# Mutational analysis of a minibinder against Immunity protein 26

The target is Immunity protein 26 from Thermomonosporaceae, possibly a single domain of it.

Target sequence: MPNMEILKPSRRKLREGDVFAFRVPRAGEHFMFGRVIRVDMPMGDSPMPGDNLVYLYGHRSKEKVPELGALTVDDLLVPPKFINRQPWLKGFFENVVHAPLEDSDVLARHCFRKPLKEVYVNDRGDVLAERIEPCGFFALDSYLTLDDAISEALGVAPASD

Starting binder sequence: METETLTIRLYSPEKAEAALASLKAAGFSDKISRRELERFVKENFGRVDPSYRKDSSPKKRLGFSVSGNNLTLVRPAPKR

Here is the predicted structure of the unmutated complex.
């Protein structure tokens, strides 16, 4: 069982600019938030065709409604991540508001390290000359590996199976 | 006896065979937790797209195998 609380499962299609809430009860009573940056990405831009790129923010709120101005690229809980729709289908992420992305909502450059290599790529199929922070991992998470990453960032022990 | 089947789809048969070889070389048993297996595949092969199924069919061969793009683990289903 993940550390993330099940909120409201949904099968609705994701849109760029969707803001979603999640909560880890073991880390406190607050909600945290993320944003959908890209959807249904092509192979090469992401590790798998159909992946989505998301940000997860450090901003916390007692209510499931975010303070949108606090959702900034300077305050990411973890580096950007590629995920499928499982977190929404299972109800760990719940879309709560939508706003079109503006340039300031998106990192000017993305950086991801490829598995087992000192090779860095962006989300557009380019190999980078050097590591750029924040540096994510060029891999598709499951909702279980996502829960591990969120738990670690929040200082809570990973869930057991 | 009921079984469960954990299937992880890799991008190619070559990657599925490499994942199997890596699991064997690392000494992981067929008792590996779902979370550990998913972490290993993500960290080494850059993707986790698992599916899980319980099956009462007695014909399934236990253990790890590869078929096409799929790395599969069949094991006795947990009772709890």
């Amino acid at each position: 069982m993940p550390n993330m609380e099940i909120l409201k499962p949904s099968r609705r299609k994701l849109r760029e600019g969707d803001v979603f809430a999640f909560r880890v009860p073991r880390a406190g009573e607050h909600f945290m938030f993320g944003r959908v940056i890209r959807v249904d990405m092509p192979m090469g831009d992401s590790p798998m065709p159909g992946d989505n790129l998301v940000y997860l923010y450090g901003h916390r709120s007692k209510e499931k409604v975010p303070e949108l101005g606090a959702l900034t690229v300077d305050d990411l809980l973890v580096p950007p991540k590629f995920i499928n729709r499982q977190p929404w289908l299972k109800g760990f992420f719940e879309n709560v508001v939508h706003a079109p992305l503006e340039d300031s909502d998106v990192l000017a450059r993305h950086c991801f390290r490829k598995p087992l290599k000192e090779v860095y790529v962006n989300d557009r199929g380019d190999v980078l000359a050097e590591r750029i922070e924040p540096c994510g991992f060029f891999a598709l998470d499951s909702y279980l590996t996502l829960d591990d990453a969120i738990s670690e960032a929040l200082g809570v022990a990973p869930a057991s199976d | 006896m009921e079984t469960e089947t954990l299937t992880i789809r890799l991008y190619s048969p070559e990657k599925a065979e490499a994942a199997l070889a890596s699991l064997k070389a690392a000494g992981f048993s067929d008792k590996i937790s779902r979370r550990e297996l998913e972490r290993f595949v993500k960290e080494n092969f850059g993707r986790v797209d698992p599916s899980y199924r319980k099956d009462s069919s007695p014909k399934k061969r236990l253990g790890f195998s590869v078929s096409g793009n799929n790395l599969t683990l069949v094991r006795p289903a947990p009772k709890r």

All structures are computer models, and every effect on binding is predicted from them rather than measured.

## 1. R39→Q, K42→Y and G46→K

For R39→Q, K42→Y and G46→K together, the prediction is weaker binding. The mutations remove two positive charges from binder helix 2 and add one to the following loop. Neither sequence docks reliably, so no contact explains the difference. The starting binder remains the parent sequence.

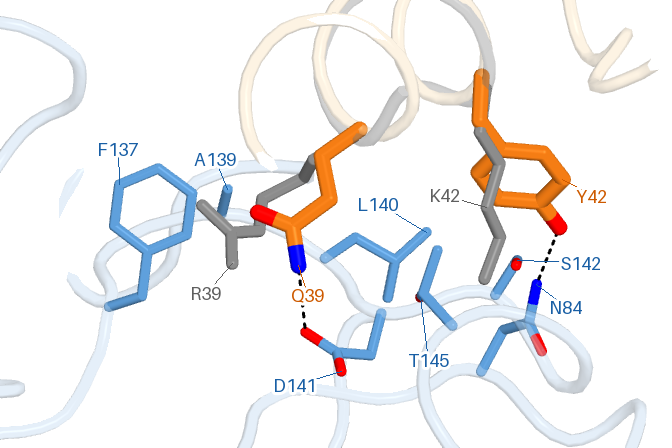
K42→Y and R39→Q near target F137, D141 and T145, with the old binder overlaid on the new pose (old side chains gray, new orange, target residues blue). Dashes in these pictures mark polar contacts in a single prediction; a bond that most other predictions lack is treated as absent in the text.

## 2. E38→V

E38→V likely makes a looser binder than the parent sequence. It exchanges a carboxylate in helix 2 for a β-branched side chain less suited to helices. Both poses are uncertain, leaving the cause open, and the mutation is dropped.

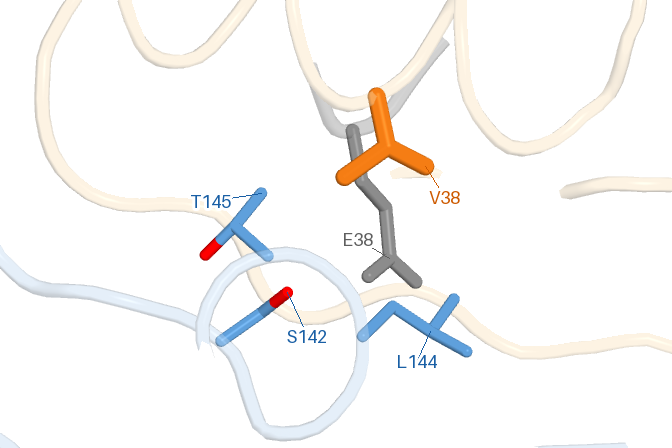
E38→V beside target S142, L144 and T145.

## 3. E38→Y, R39→H, E43→S and D49→P

Judged against the parent sequence, E38→Y, R39→H, E43→S and D49→P confer diminished predicted binding. Helix 2 and the following loop lose four charged side chains. With no dependable placement before or after, contacts offer no explanation. None of the mutations is kept.

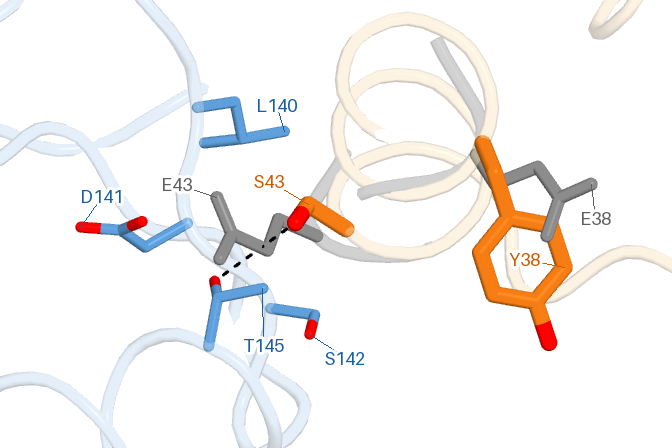
E43→S and E38→Y near target L140, D141, S142 and T145, with the old binder overlaid on the new pose.

## 4. R35→L, R47→I, P50→N and R80→E

Modelled binding by the design carrying R35→L, R47→I, P50→N and R80→E surpasses that of the parent sequence. A defined interface appears. Binder L35, in helix 2, rests against target L144 and D148, while loop residue I47 forms a main-chain hydrogen bond with target L140. Binder N50, in strand 2, only grazes target S142 and Y143, and E80 makes no lasting contact.

Leucine plausibly suits the nonpolar side chain of target L144, although no mutation can be credited separately. This design becomes the parent sequence.

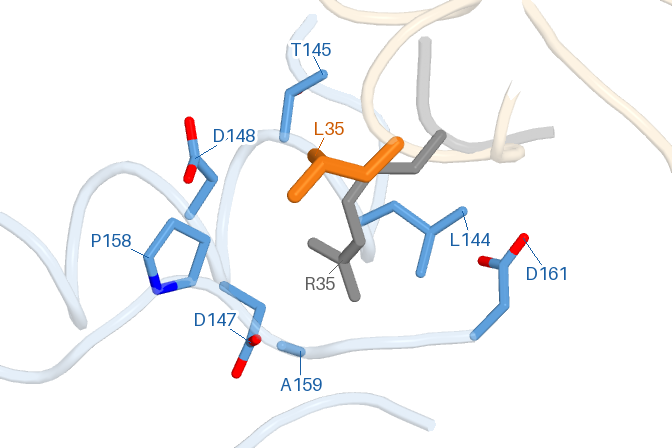
R35→L among target L144, T145, D148 and neighboring residues.

## 5. L35→I, E38→I and G46→W

The forecast for L35→I, E38→I and G46→W is much weaker binding. In the parent sequence, binder L35 contacts target L144 and D148, E38 hydrogen-bonds to target S142, and G46 brushes target P115 and A139. The new design has no reliable pose. Isoleucine cannot supply that hydrogen bond, and tryptophan may crowd the loop. The set is discarded.

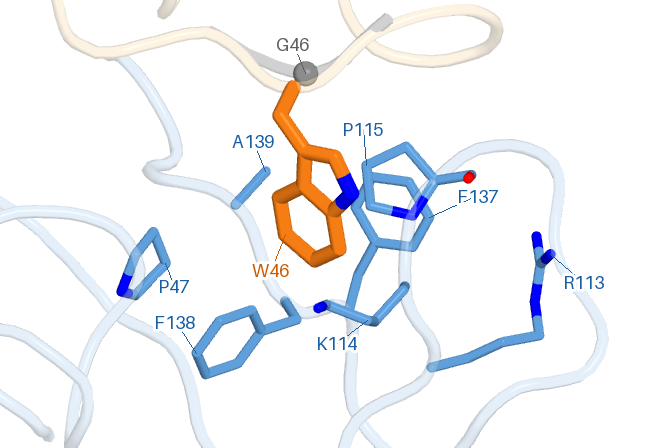
G46→W near target P115, F137 and A139, with the variant overlaid on the earlier pose.

## 6. R39→H

R39→H likely makes a far looser binder than the parent sequence. Binder R39 reaches from helix 2 to form a salt bridge with target D148, and with histidine the model no longer settles on a pose. Histidine is shorter and mostly neutral, so loss of the ion pair is a reasonable explanation. R39 is retained.

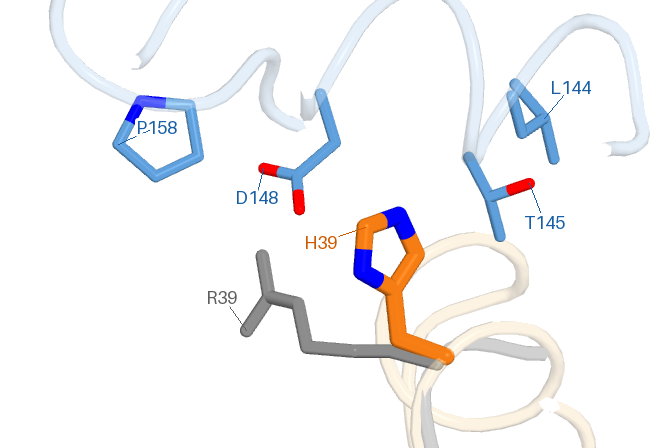
R39→H near target L144, T145 and D148, with the variant overlaid on the earlier pose.

## 7. R34→Y, E38→P and E43→Q

Relative to the parent sequence, R34→Y, E38→P and E43→Q confer sharply diminished predicted binding. Before mutation, binder R34 lies against target L144 and hydrogen-bonds to Y143 and, through backbone, to D161. Binder E38 bonds to target S142, and E43 skims target L116 and F137. Docking becomes uncertain, perhaps because proline distorts helix 2 while polar contacts are removed. The design is set aside.

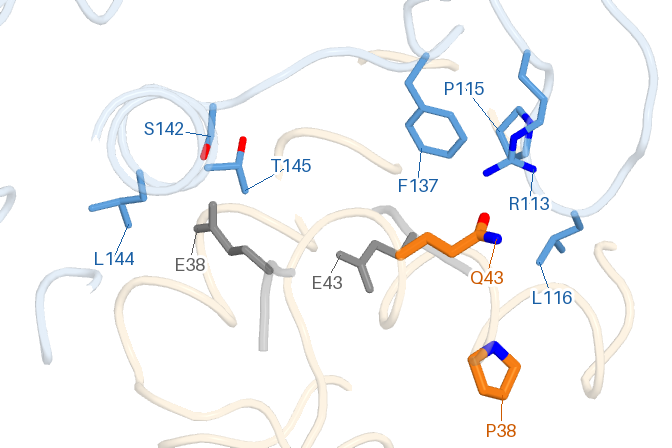
E43→Q and E38→P with target L116, F137, S142 and L144.

## 8. S22→A, N50→P and S56→P

Predicted binding by the S22→A, N50→P and S56→P design far surpasses that of the parent sequence. Position 50 regains its original proline, which sits against target S142 where asparagine made only glancing contact. Binder positions 22 (helix 1) and 56 (a loop) stay clear of the target.

The interface also shifts. Binder G46 gains a main-chain hydrogen bond with target L140, K42 meets target A139, and I47 meets target M48. Binder Y11 and V48 lose contact with target P47 and M48, respectively. The prolines may stiffen the binder and alanine may stabilize its helix, but their contributions cannot be separated. All three mutations pass into the parent sequence.

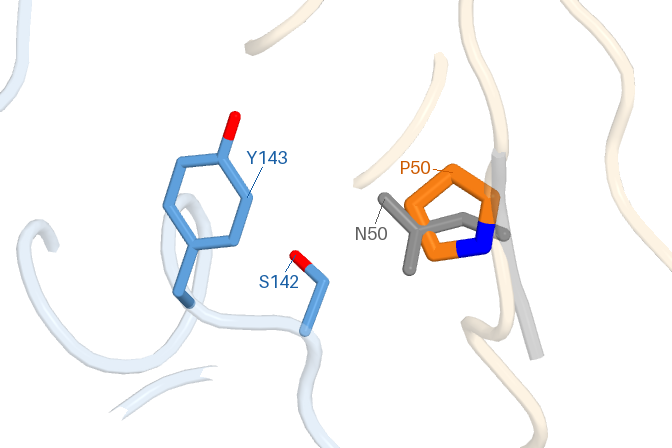
N50→P beside target S142 and Y143.

## 9. R34→H, E43→L, F45→L and I47→A

For R34→H, E43→L, F45→L and I47→A, the prediction is a steep fall in binding. In the parent sequence, binder R34 covers target L144 and I47 covers target M48, while E43 and F45 lie at the edge of target P115. No convincing pose survives. The smaller residues at 34 and 47 may give up useful nonpolar contact. The mutations are not kept.

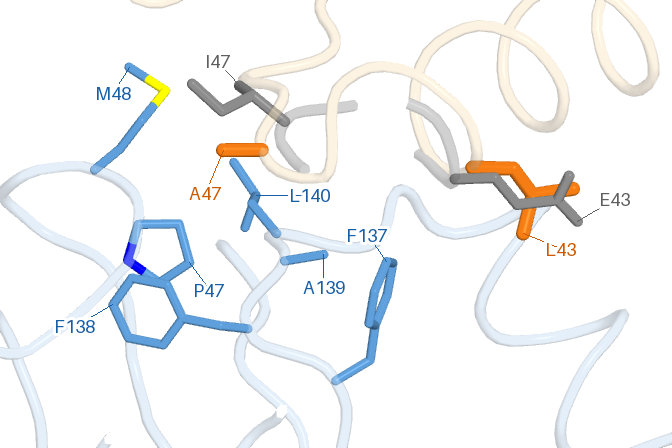
E43→L and I47→A near target M48, F137 and L140, with the variant overlaid on the earlier pose.

## 10. L35→M, E38→R and F45→M

L35→M, E38→R and F45→M likely make a much looser binder than the parent sequence. Binder L35 and E38 both lean on target L144, with E38 also bonded to S142, whereas binder F45 is peripheral to the interface. The mutant cannot be placed reliably. Arginine reverses the charge at 38 and replaces a hydrogen-bond acceptor with a donor, which may contribute. The parent sequence stands.

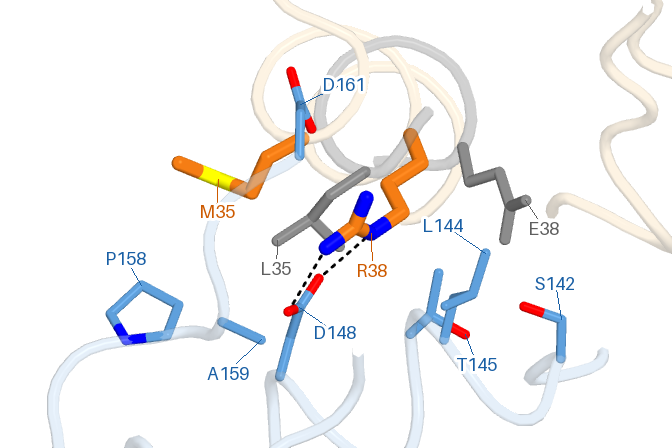
E38→R and L35→M near target S142, L144 and D148.

## 11. S33→L, L35→K, E38→D and R39→Q

Against the parent sequence, S33→L, L35→K, E38→D and R39→Q confer greatly diminished modelled binding. Binder loop residue S33 only just reaches target D161, but the other three positions grip target S142, L144 and D148. The pose becomes indeterminate. Lysine puts charge at a nonpolar contact, aspartate shortens the reach to target S142, and glutamine cannot form the D148 salt bridge. Any of these could matter, and the set is dropped.

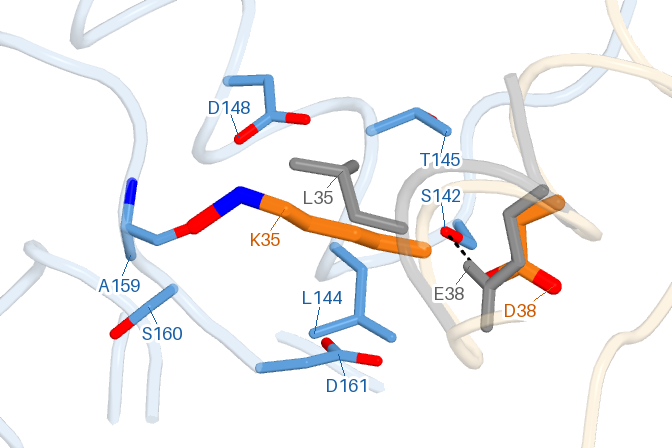
L35→K and E38→D near target S142, L144, D148 and D161.

## 12. L35→P, R39→N, E43→K and D49→A

Computed binding by the L35→P, R39→N, E43→K and D49→A design trails far behind that of the parent sequence. Binder E43 and D49 have only marginal contacts, the latter with target M48, N84 and L140. Binder L35 and R39, by contrast, both engage target D148. The mutant lacks a dependable pose, consistent with proline disturbing helix 2 and asparagine removing the salt bridge. It is not pursued.

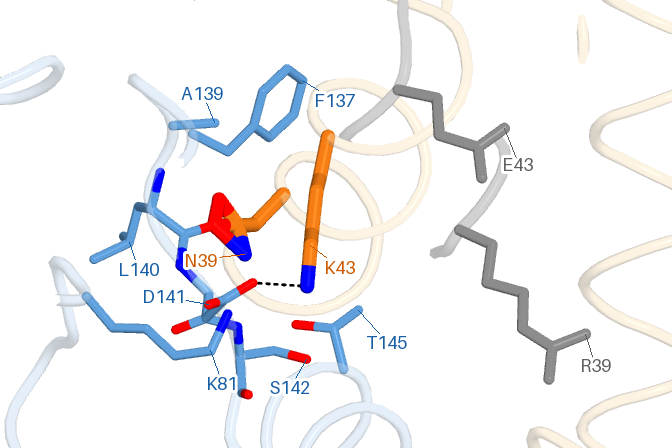
E43→K and R39→N with target K81, F137, D141 and T145.

## 13. N44→G

The call for N44→G is a large predicted drop in binding. Binder N44, late in helix 2, rests on target L116, and the glycine design has no well-defined placement. Glycine removes the contacting side chain and may also loosen the helix. N44 is retained.

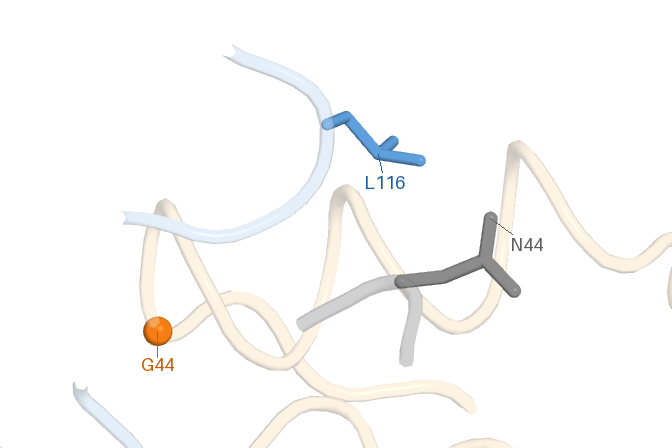
N44→G beside target L116, with the variant overlaid on the earlier pose.

## 14. V48→I

V48→I likely makes a far looser binder than the parent sequence. Binder loop residue V48 fits against target S142 and T145 and shares a main-chain hydrogen bond with target L140. Isoleucine loses that bond and only brushes all three residues, although binder R34 gains a backbone hydrogen bond with target D161. The site appears too snug for the extra carbon, which may push the loop away. V48 is retained.

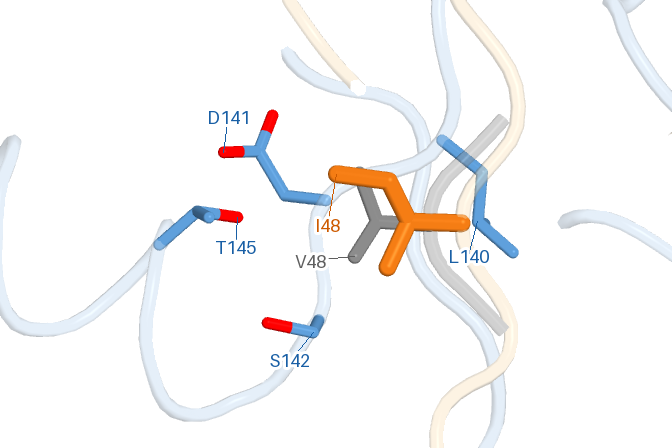
V48→I among target L140, D141, S142 and T145.

## 15. L23→V

Judged against the parent sequence, L23→V confers improved predicted binding. Neither residue at this helix 1 position makes a persistent contact with the target, so contacts do not explain the gain. An indirect effect on the binder's own packing is possible. The mutation joins the parent sequence.

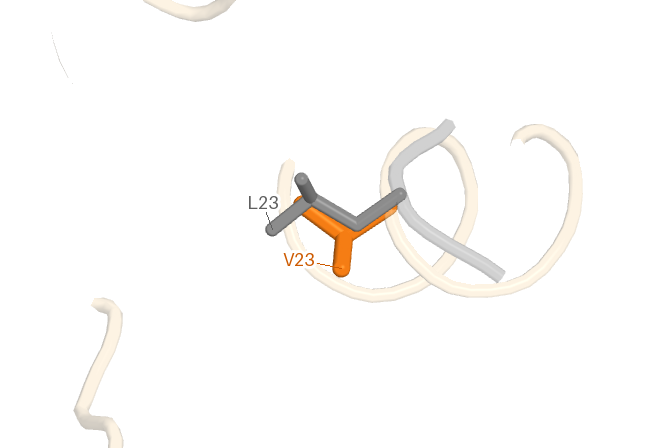
L23→V, with no target residue close enough to be drawn.

## 16. K42→H

Modelled binding by the K42→H design falls well short of that of the parent sequence. Binder K42, in helix 2, lies across target F137, A139, D141 and T145 and forms a salt bridge with D141, despite the nearby positive charge of target K81. Histidine keeps the packing but offers D141 only a hydrogen bond. This suggests that the ion pair outweighs any repulsion from target K81. K42 is retained.

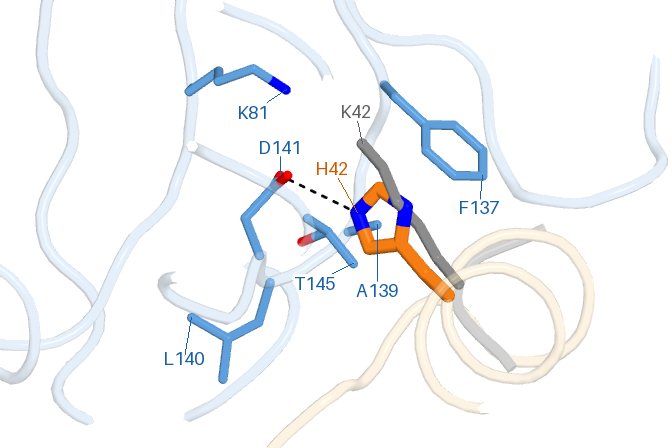
K42→H among target K81, F137, A139, D141 and T145.

## 17. K15→A, L35→R and I47→G

For K15→A, L35→R and I47→G, the prediction is much weaker binding. Binder position 15, in helix 1, stays off the interface. Where L35 contacts target L144, T145 and D148, arginine forms salt bridges with target D147, D148 and D161 and hydrogen-bonds to the backbone of L144 and A159. Binder S33 and D49 also gain hydrogen bonds, to target D161 and N84, respectively.

However, binder G47 scarcely reaches target M48, which isoleucine had covered. Binder Y11 also leaves target M48, E38 leaves target L144, and V48 loses its main-chain bond with target L140. The added polar contacts, probably exposed to solvent, seem not to repay the lost packing and loop pairing. The design is discarded.

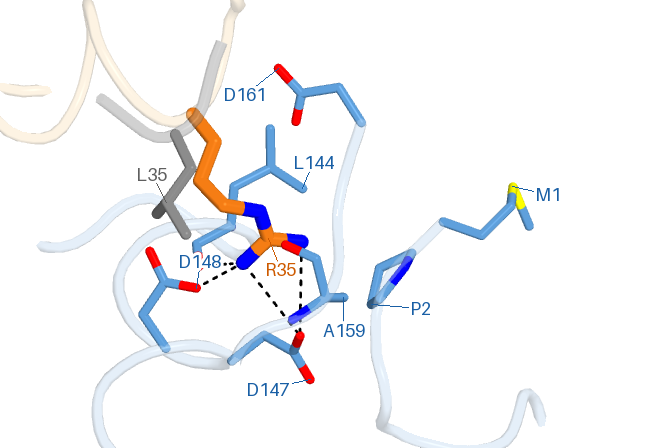
L35→R with target L144, D147, D148, A159 and D161.

## 18. R9→E, K42→A, E43→M and G46→K

R9→E, K42→A, E43→M and G46→K likely make a much looser binder than the parent sequence. Binder R9, in strand 1, has no sustained target contact, and E43 is marginal. Alanine, however, removes the salt bridge and most of the packing of binder K42, while lysine may strain the loop where G46 pairs with target L140. No reliable pose emerges, and the parent sequence stands.

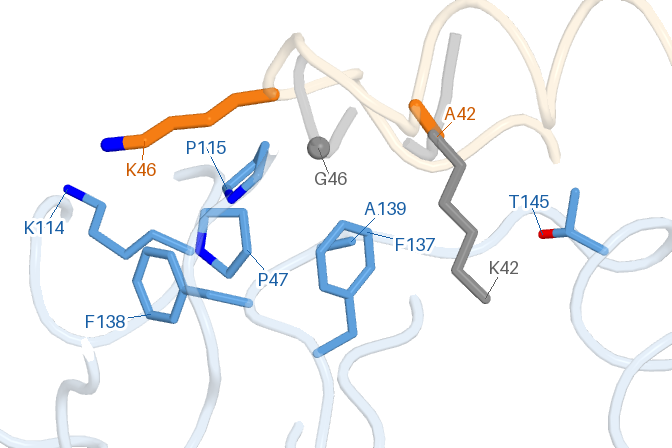
K42→A and G46→K near target P115, F137, A139 and T145, with the variant overlaid on the earlier pose.

## What the target favors

Best sequence overall, from design 15: METETLTIRLYSPEKAEAALAAVKAAGFSDKISRLELERFVKENFGIVDPSYRKDPSPKKRLGFSVSGNNLTLVRPAPKE

It differs from the start by S22→A, L23→V, R35→L, R47→I, S56→P and R80→E. Its predicted binding is far better, and its interface is modelled with confidence.

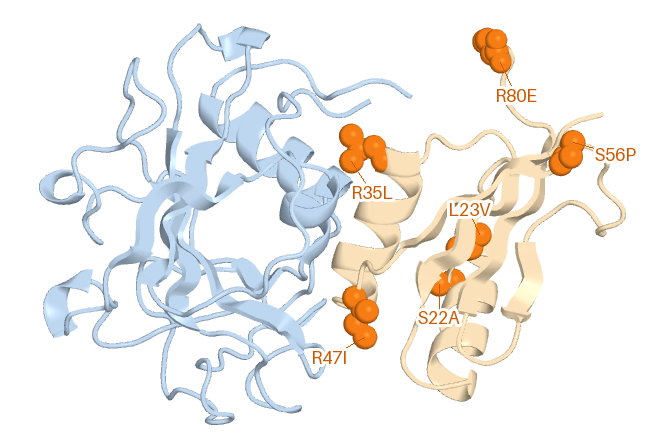
The final complex, with the target pale blue, the binder pale orange, and side chains that differ from the start as orange spheres.

The predictions favor an interface built on binder helix 2 and the loop that follows it. Single mutations support long, positively charged side chains at binder 39 and 42, paired with target D148 and D141. They also support asparagine over glycine at 44, against target L116, and valine over isoleucine at 48, against target S142 and T145.

Other preferences rest mainly on modelled contacts and combined mutations. Binder R34, L35 and E38 gather around target L144, with glutamate also bonding to S142. Binder Y11 and I47 give nonpolar cover to target M48, and P50 rests on target S142. The main chain of binder G46 and V48 pairs with target L140, and that of V48 also with S142.

The models disfavor neutralizing either salt bridge, adding bulk at binder 46 or 48, and placing proline or glycine at the contact positions of helix 2. They also argue against trading close packing and main-chain hydrogen bonds for extra ion pairs at the edge of the site.